# Nanobody mutations at a helical face of ribosomal protein L28

The site on the cyanobacterial 50S ribosomal protein L28 posed a problem of mixed chemistry. Its helices placed nonpolar side chains among lysine, glutamine and glutamate, with loops running alongside. A binder had to cover the greasy surface while leaving the polar groups either solvated or supplied with a partner.

Target sequence: MKLKIIGKCGSLNQFVRKVKNSKGQIVLYPKVKGQRNPNNPRHWAWNLTWKDKVDDKFISRSTNVPPGRVSQVKAMILENLDISEIQAFLKR

Starting nanobody sequence: EVQLLESGGGEVQPGGSLRLSCAASGFTFSTYSMSWYRQAPGKQREWVSVILDGGFTFYAESVKGRFTISRDNAKNTLYLQMSSLRAEDTAVYYCVRGYDLTVTSEEEGLKYWGQGTLVTVKP

Residues are numbered sequentially along each chain, without an antibody numbering scheme. All structures and outcomes described here were computed, and none was tested experimentally.

In the starting complex, binder Ser35 and Tyr37 hydrogen-bonded to target Glu79, and binder Lys64 formed a salt bridge with target Glu85. Framework Trp47 and the CDR2 residues Leu52, Phe56 and Phe58 together covered target Gln72, Met76, Leu81, Glu85 and Phe89. In CDR3, Tyr99 lay against target Ala75 and Leu78, and Leu101 against target Ser71. A script chose the mutations, and each mutant was built from and compared with the best design up to that point, called the reference.

## CDR3 and CDR2 along the target helix

Once tyrosine was introduced in place of Val103, the nanobody became a weaker binder in the prediction. This CDR3 valine had only grazed target Lys74. The mutant could not be placed reliably, so its contacts offered no explanation, although a large ring may have been hard to accommodate here.

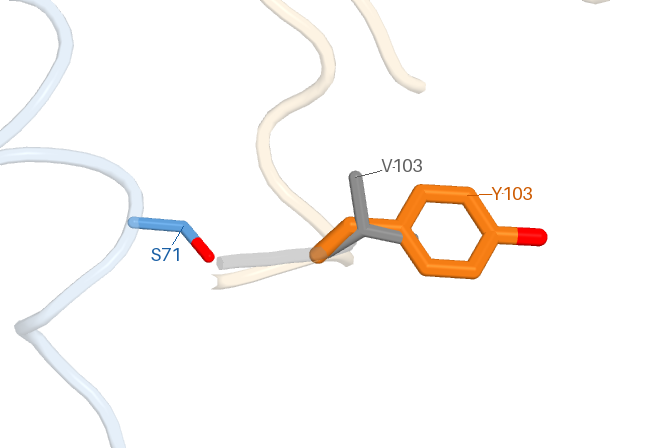
Tyrosine in place of binder Val103 near target Ser71, with the old side chain gray, the new one orange and the target blue. Here and below, any dashes link polar atoms that lie close in one sampled model; the discussion ignores those that don't recur across predictions.

Model output for phenylalanine in place of Ser33 with serine in place of Thr104 indicated severely impaired binding. Ser33, in CDR1, had made marginal contact with target Ala75, as had CDR3 Thr104 with target Leu3 and Lys74. No dependable pose emerged. Crowding by the phenyl ring was plausible, but the two mutations were not separated.

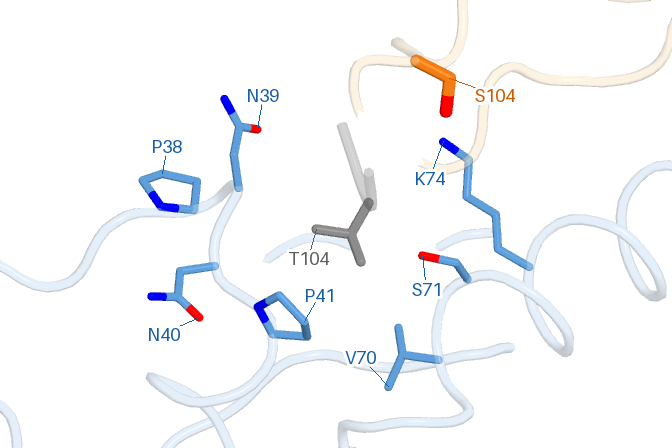
Serine in place of binder Thr104, overlaid on the earlier pose near target Asn39, Pro41 and Lys74.

Grafting phenylalanine in place of Tyr99, glycine in place of Leu101 and proline in place of Thr104 onto the reference greatly loosened its predicted grip. The mutations removed a hydroxyl from the ring beside target Ala75 and Leu78, deleted the side chain against target Ser71 and restricted the CDR3 backbone. The resulting complex was too uncertain to show which mattered.

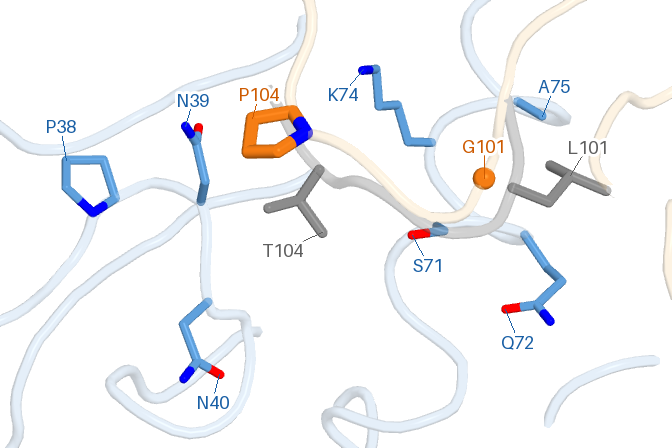
Proline in place of binder Thr104 and glycine in place of Leu101, overlaid on the earlier pose near target Asn39, Ser71 and Lys74.

Predicted binding with isoleucine in place of Thr104 was essentially unchanged. Threonine had brushed target Leu3 and Lys74, whereas isoleucine settled against Leu3. Pairing these aliphatic side chains was chemically reasonable but apparently gave no net benefit, and the mutation was not kept.

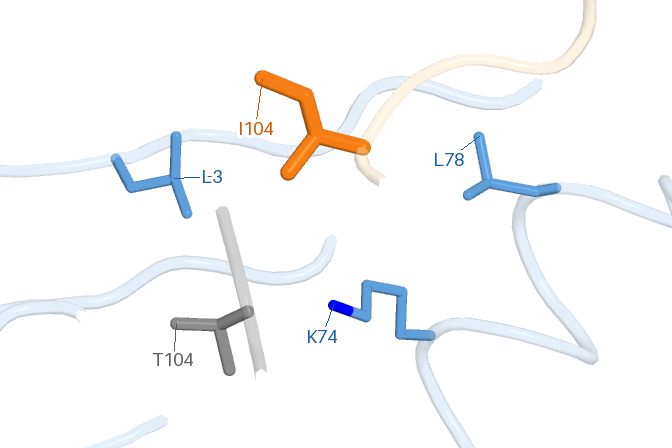
Isoleucine in place of binder Thr104 near target Leu3, Lys74 and Leu78, with the old binder overlaid on the new pose.

Introducing tyrosine in place of Leu110 gave a decline in computed binding. The leucine, late in CDR3, had lightly touched target Glu79. A tyrosine can in principle donate a hydrogen bond to a carboxylate, but the mutant had no reliable pose in which to look for one.

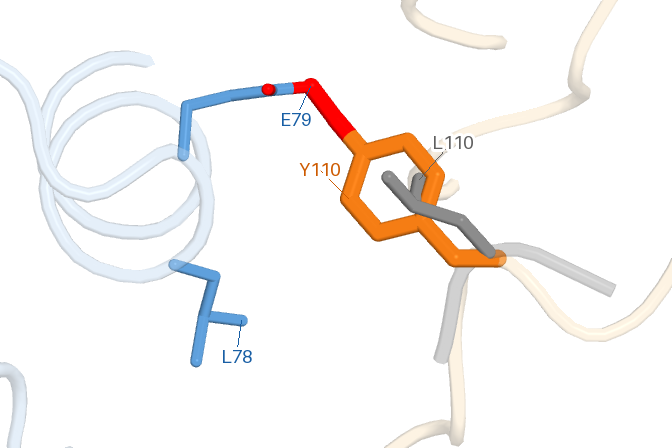
Tyrosine in place of binder Leu110 near target Leu78 and Glu79.

Once glycine was introduced in place of Thr104, tyrosine in place of Leu110 and arginine in place of Lys111, the nanobody was predicted to be a far weaker binder. Thr104 and Leu110 had been at the fringe of the interface, and Lys111 had made no lasting contact. The mutant's placement was unresolved. The tyrosine had already been unfavorable alone, and glycine may have added unhelpful flexibility to CDR3.

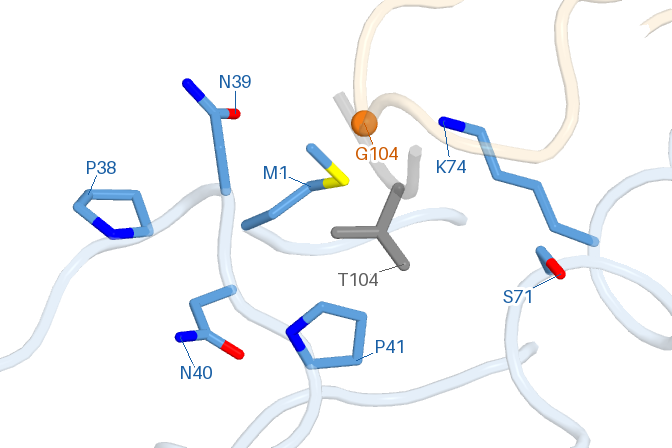
Glycine in place of binder Thr104 near target Asn39, Pro41, Ser71 and Lys74.

For asparagine in place of Leu52, glutamine in place of Asp53 and lysine in place of Tyr99, the model returned greatly impaired binding. In CDR2, Leu52 had rested on target Gln72 and Asp53 had skimmed it, while binder Tyr99 had covered target Ala75 and Leu78. No convincing complex formed. Putting polar and charged groups at two packing positions was a likely cause, though neither was tested alone.

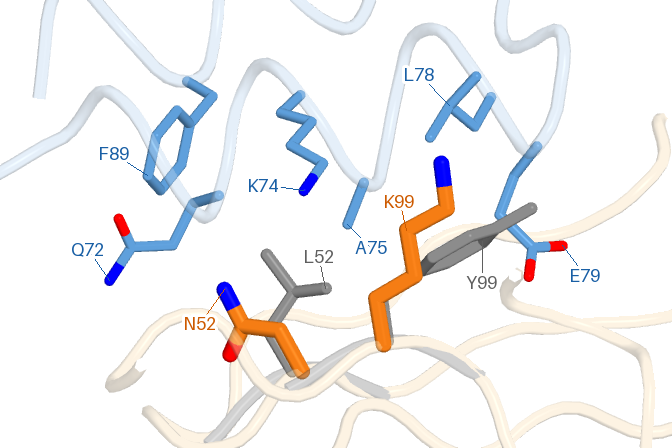
Lysine in place of binder Tyr99 and asparagine in place of Leu52, overlaid on the earlier pose near target Gln72, Ala75, Leu78 and Phe89.

## CDR3 beside the target's Asn39 loop

Grafting methionine in place of Ser105 onto the reference improved its predicted grip. Serine had made no persistent contact, whereas methionine lay against target Leu3 and its backbone hydrogen-bonded to target Asn39. Elsewhere, binder Val50 gained contact with target Leu81, binder Thr104 met target Trp46, and binder Glu106 formed a salt bridge with target Lys74. The long, flexible, nonpolar side chain probably reached surface that serine could not and helped seat the loop. This mutant became the reference.

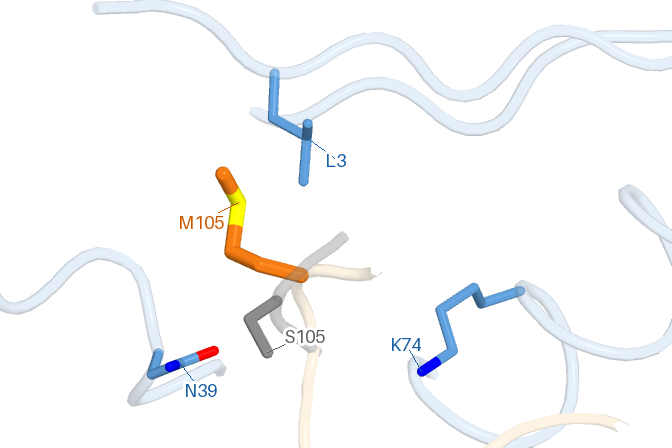
Methionine in place of binder Ser105 near target Leu3, Asn39 and Lys74.

Binding with arginine in place of Tyr99 and serine in place of Thr104 was predicted to be sharply reduced. In the new reference, binder Thr104 leaned on target Trp46 and made a backbone hydrogen bond to target Asn39. The mutant lacked a trustworthy pose. Serine removed a methyl group, and arginine, like lysine earlier, put a charge at the position facing nonpolar target Ala75 and Leu78; either could have contributed.

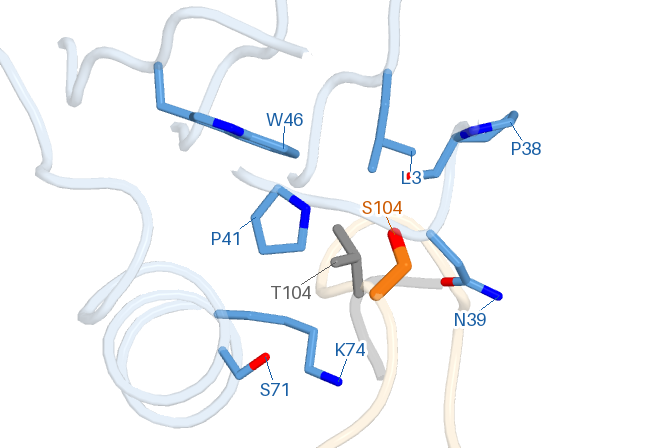
Serine in place of binder Thr104, overlaid on the earlier pose near target Asn39, Trp46 and Lys74.

Introducing proline alone in place of Thr104 produced a steep decline in modelled binding. Proline contacted target Asn39, Pro41 and Trp46, and the backbone hydrogen bond at this position moved from target Asn39 to Lys74. Binder Trp47 gained a hydrogen bond to target Glu79, but backbone bonds from binder Asp100 to target Lys74 and from binder Met105 to target Asn39 disappeared. Proline's rigid ring and missing amide hydrogen may have distorted the loop at a cost that the added packing could not repay.

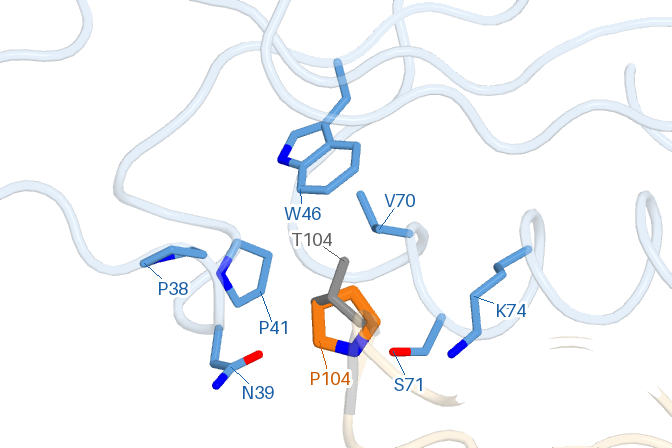
Proline in place of binder Thr104 near target Asn39, Pro41, Trp46 and Lys74.

Once isoleucine was introduced in place of Thr104 and histidine in place of Leu110, the nanobody was computed to bind neither more tightly nor more weakly. Isoleucine kept threonine's contacts, extended to target Pro41, Val70 and Ser71, and added a backbone hydrogen bond to target Lys74. Histidine gave up the slight contact with target Glu79, and target Lys74 lost its bonds to binder Asp100 and Glu106. Gains and losses appeared to cancel, and the reference stood.

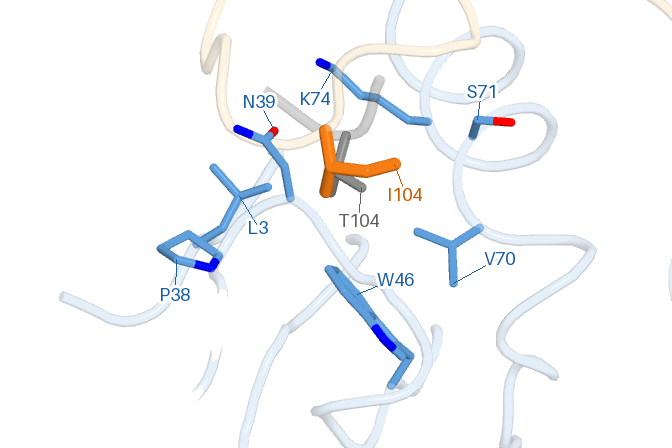
Isoleucine in place of binder Thr104 near target Asn39, Trp46, Val70, Ser71 and Lys74.

## The acidic stretch of CDR3 and target Lys74

Model output for leucine in place of Glu108 showed impaired binding. Neither side chain contacted the target steadily, which suggested an indirect effect on the loop. Binder Lys111 gained a salt bridge to target Glu79, while target Lys74 lost its bonds to binder Asp100 and Glu106. The preceding mutant had lost the same bonds without a net penalty, so they were at most a partial explanation.

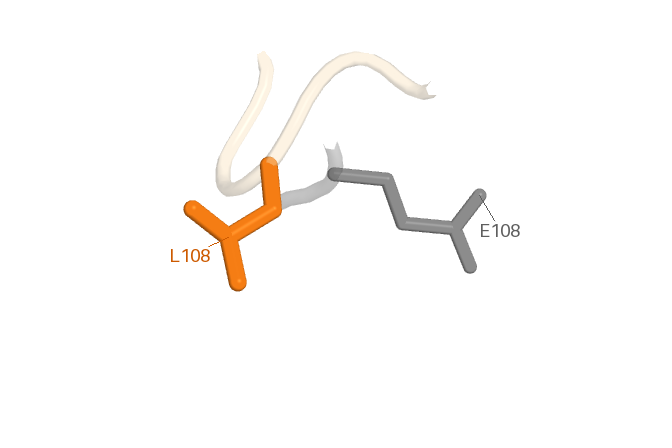
Leucine in place of binder Glu108, with no target residue close enough to be drawn.

Grafting proline in place of Thr104 and aspartate in place of both Glu106 and Glu107 onto the reference loosened its modelled grip. Proline met target Asn39 and Pro41 but not Trp46, and binder positions 104 and 105 both lost their backbone bonds to target Asn39. The shorter Asp106 no longer formed a salt bridge with target Lys74, and Asp107 only skimmed target Leu78. The result was consistent with the earlier proline penalty, although the decline was smaller.

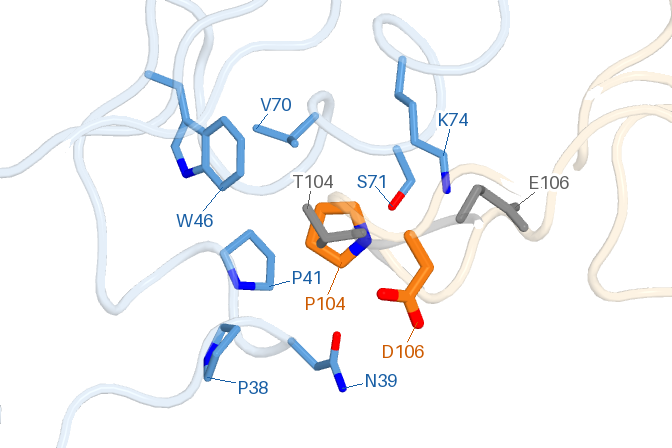
Proline in place of binder Thr104 and aspartate in place of Glu106 near target Asn39, Pro41 and Lys74.

Binding with aspartate alone in place of Glu107 was, by prediction, about the same. Neither acid had a steady partner on the target. The backbone bond from binder Met105 to target Asn39 was lost, suggesting that this bond was dispensable by itself. The reference was retained.

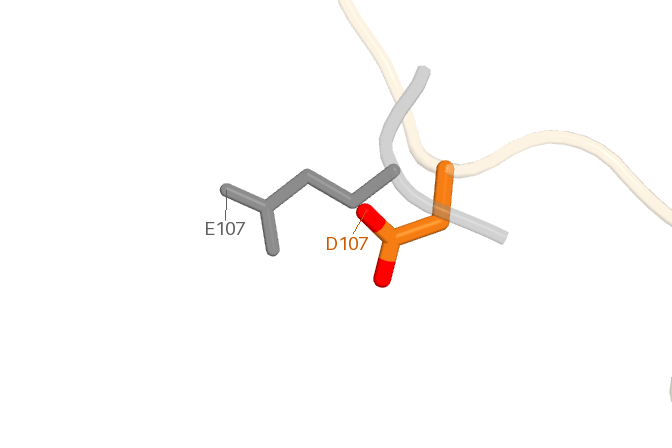
Aspartate in place of binder Glu107, with no target residue near enough to appear.

Introducing tryptophan in place of Tyr99 with aspartate in place of both Glu106 and Glu107 gave an improvement in predicted binding. Tryptophan preserved the contacts with target Ala75 and Leu78 and extended to Glu79. Asp106 exchanged the salt bridge to target Lys74 for a backbone hydrogen bond, and Asp107 remained unengaged. Binder Trp47 gained a hydrogen bond to target Glu79. Target Lys74 gained a backbone bond with binder Thr104 and lost those with Asp100 and Val103, and binder Met105 lost its bond to target Asn39.

The broader indole plausibly covered the helix better, but tryptophan was never isolated from the aspartates. All three mutations were carried into the new reference.

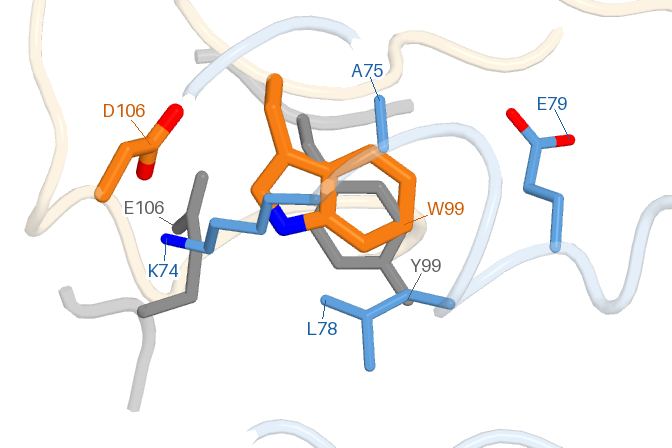
Tryptophan in place of binder Tyr99 and aspartate in place of Glu106 near target Lys74, Ala75, Leu78 and Glu79.

## Around target Ser71 and Gln72

Once asparagine was introduced in place of Asp53 and glycine in place of Val103, the nanobody became a tighter binder in the model. Asn53 kept the hydrogen bond that aspartate had by then formed with target Gln72, now without a charge. Gly103 lost valine's backbone bond to target Ser71 and only brushed Ser71 and Pro41. Binder Thr104 gave up target Trp46 and Lys74 to rest against Asn39, while binder Met105 gained contact with target Pro41 and a backbone-to-backbone hydrogen bond with Asn39.

A neutral amide may have been cheaper to desolvate, and glycine may have let CDR3 settle against the target loop. Their contributions were not separated, and both entered the reference.

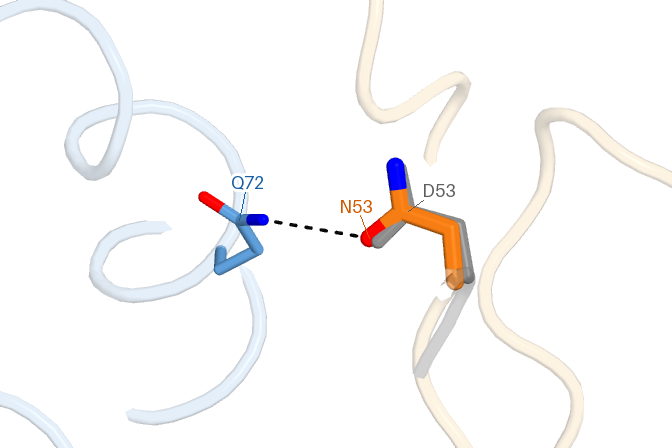
Asparagine in place of binder Asp53 near target Gln72.

For glutamine in place of Leu101, the model reported severely impaired binding. This CDR3 leucine had lain across target Ser71 and Gln72, and without it the nanobody could not be positioned with confidence. Although both target residues were polar, they apparently served here as a packing surface better matched by a branched hydrocarbon than by an amide.

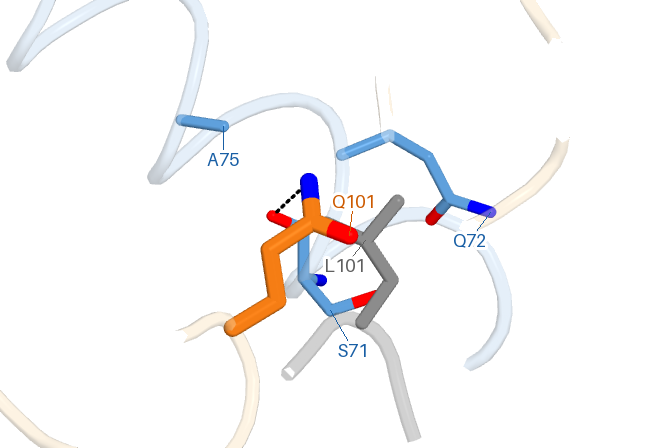
Glutamine in place of binder Leu101 near target Ser71, Gln72 and Ala75.

## CDR2 at target Phe89, and the middle of CDR3

Grafting leucine in place of Phe56, lysine in place of Gly103 and glutamate in place of Asp107 onto the reference greatly loosened its computed grip. Phe56 had spanned target Phe89 and Arg92, whereas leucine reached only Phe89. Binder Val50 also parted from target Leu81, and binder Leu52 from target Met76 and Phe89. In CDR3, Glu107 lost a faint contact with target Lys74, while Lys103 and Thr104 gained backbone bonds to target Ser71 and Lys74, respectively. Eroded CDR2 packing may have outweighed the new bonds, but no single mutation could be blamed.

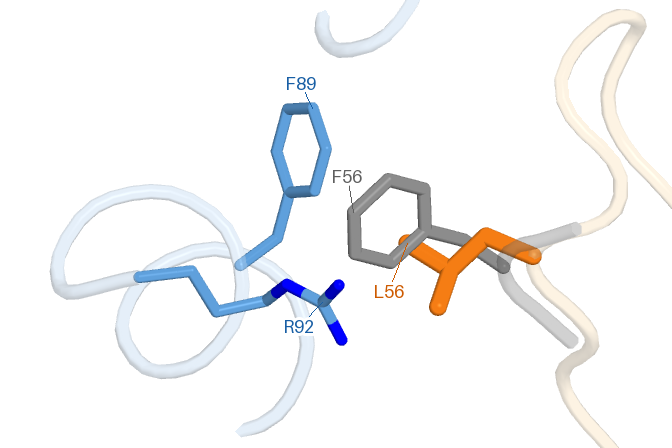
Leucine in place of binder Phe56 near target Phe89 and Arg92.

Predicted binding with tyrosine in place of both Phe56 and Met105 and alanine in place of Asp106 was greatly reduced. Tyr56 kept target Phe89 but lost Arg92. Met105 had nestled among target Asn39, Pro41 and Trp46 with its backbone bonded to Asn39, whereas Tyr105 merely grazed target Lys74, as position 106 did before and after. Binder Trp47 lost its hydrogen bond to target Glu79, and binder Leu52 its contact with target Phe89. A rigid ring may have fitted poorly where methionine could bend, though the other mutations may also have contributed.

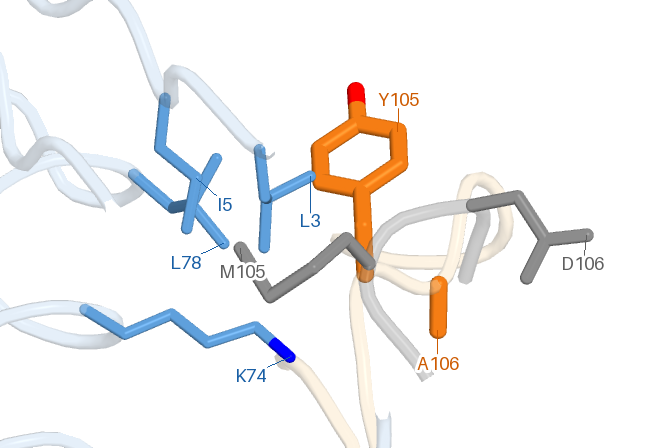
Tyrosine in place of binder Met105 and alanine in place of Asp106 near target Leu3, Ile5, Lys74 and Leu78, with the old binder overlaid on the new pose.

## The whole interface

The best design carried asparagine in place of Asp53, tryptophan in place of Tyr99, glycine in place of Val103, methionine in place of Ser105 and aspartate in place of both Glu106 and Glu107. It was predicted to bind far better than the starting nanobody, and its interface was modelled with confidence.

Final nanobody sequence: EVQLLESGGGEVQPGGSLRLSCAASGFTFSTYSMSWYRQAPGKQREWVSVILNGGFTFYAESVKGRFTISRDNAKNTLYLQMSSLRAEDTAVYYCVRGWDLTGTMDDEGLKYWGQGTLVTVKP

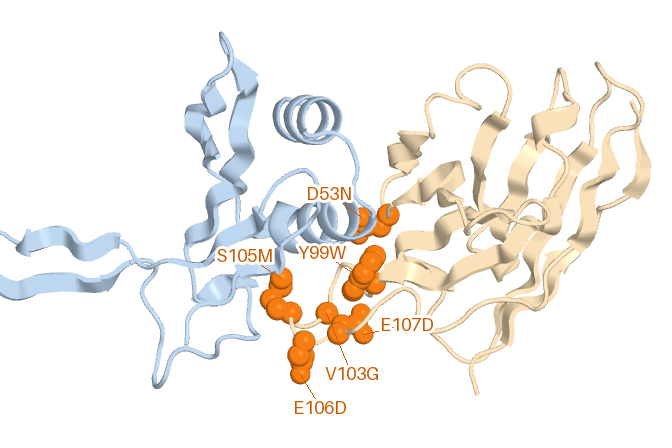
The final complex, with the target pale blue, the binder pale orange and the side chains that differ from the start as orange spheres.

The predictions favored a binder that covered the target's helical face with aromatic and aliphatic side chains. Binder Trp47, Val50, Leu52, Phe56 and Phe58 covered the patch around target Met76, Leu81 and Phe89. A large aromatic at binder position 99 suited target Ala75 and Leu78, and leucine at 101 suited target Ser71 and Gln72. Binder Ser35, Tyr37 and Trp47 supplied hydrogen bonds to target Glu79, and binder Lys64 paired with target Glu85, although these positions were never varied. Methionine at 105, which ended against target Asn39, Pro41 and Trp46, was the only mutation shown to improve predicted binding alone. A neutral hydrogen-bonding residue at 53 and glycine at 103 were favored as a pair.

The predictions disfavored glutamine at binder position 101, proline at 104, tyrosine at 103 or 110, and leucine at 108, each as a single mutation. Positive charge at 99 and replacement of Phe56 occurred only in combinations, all predicted to bind much worse, and were less certain liabilities. Overall, the predictions favored preserving nonpolar packing on the helices and a CDR3 able to settle against the neighboring target loop, and extra contacts alone did not ensure a gain.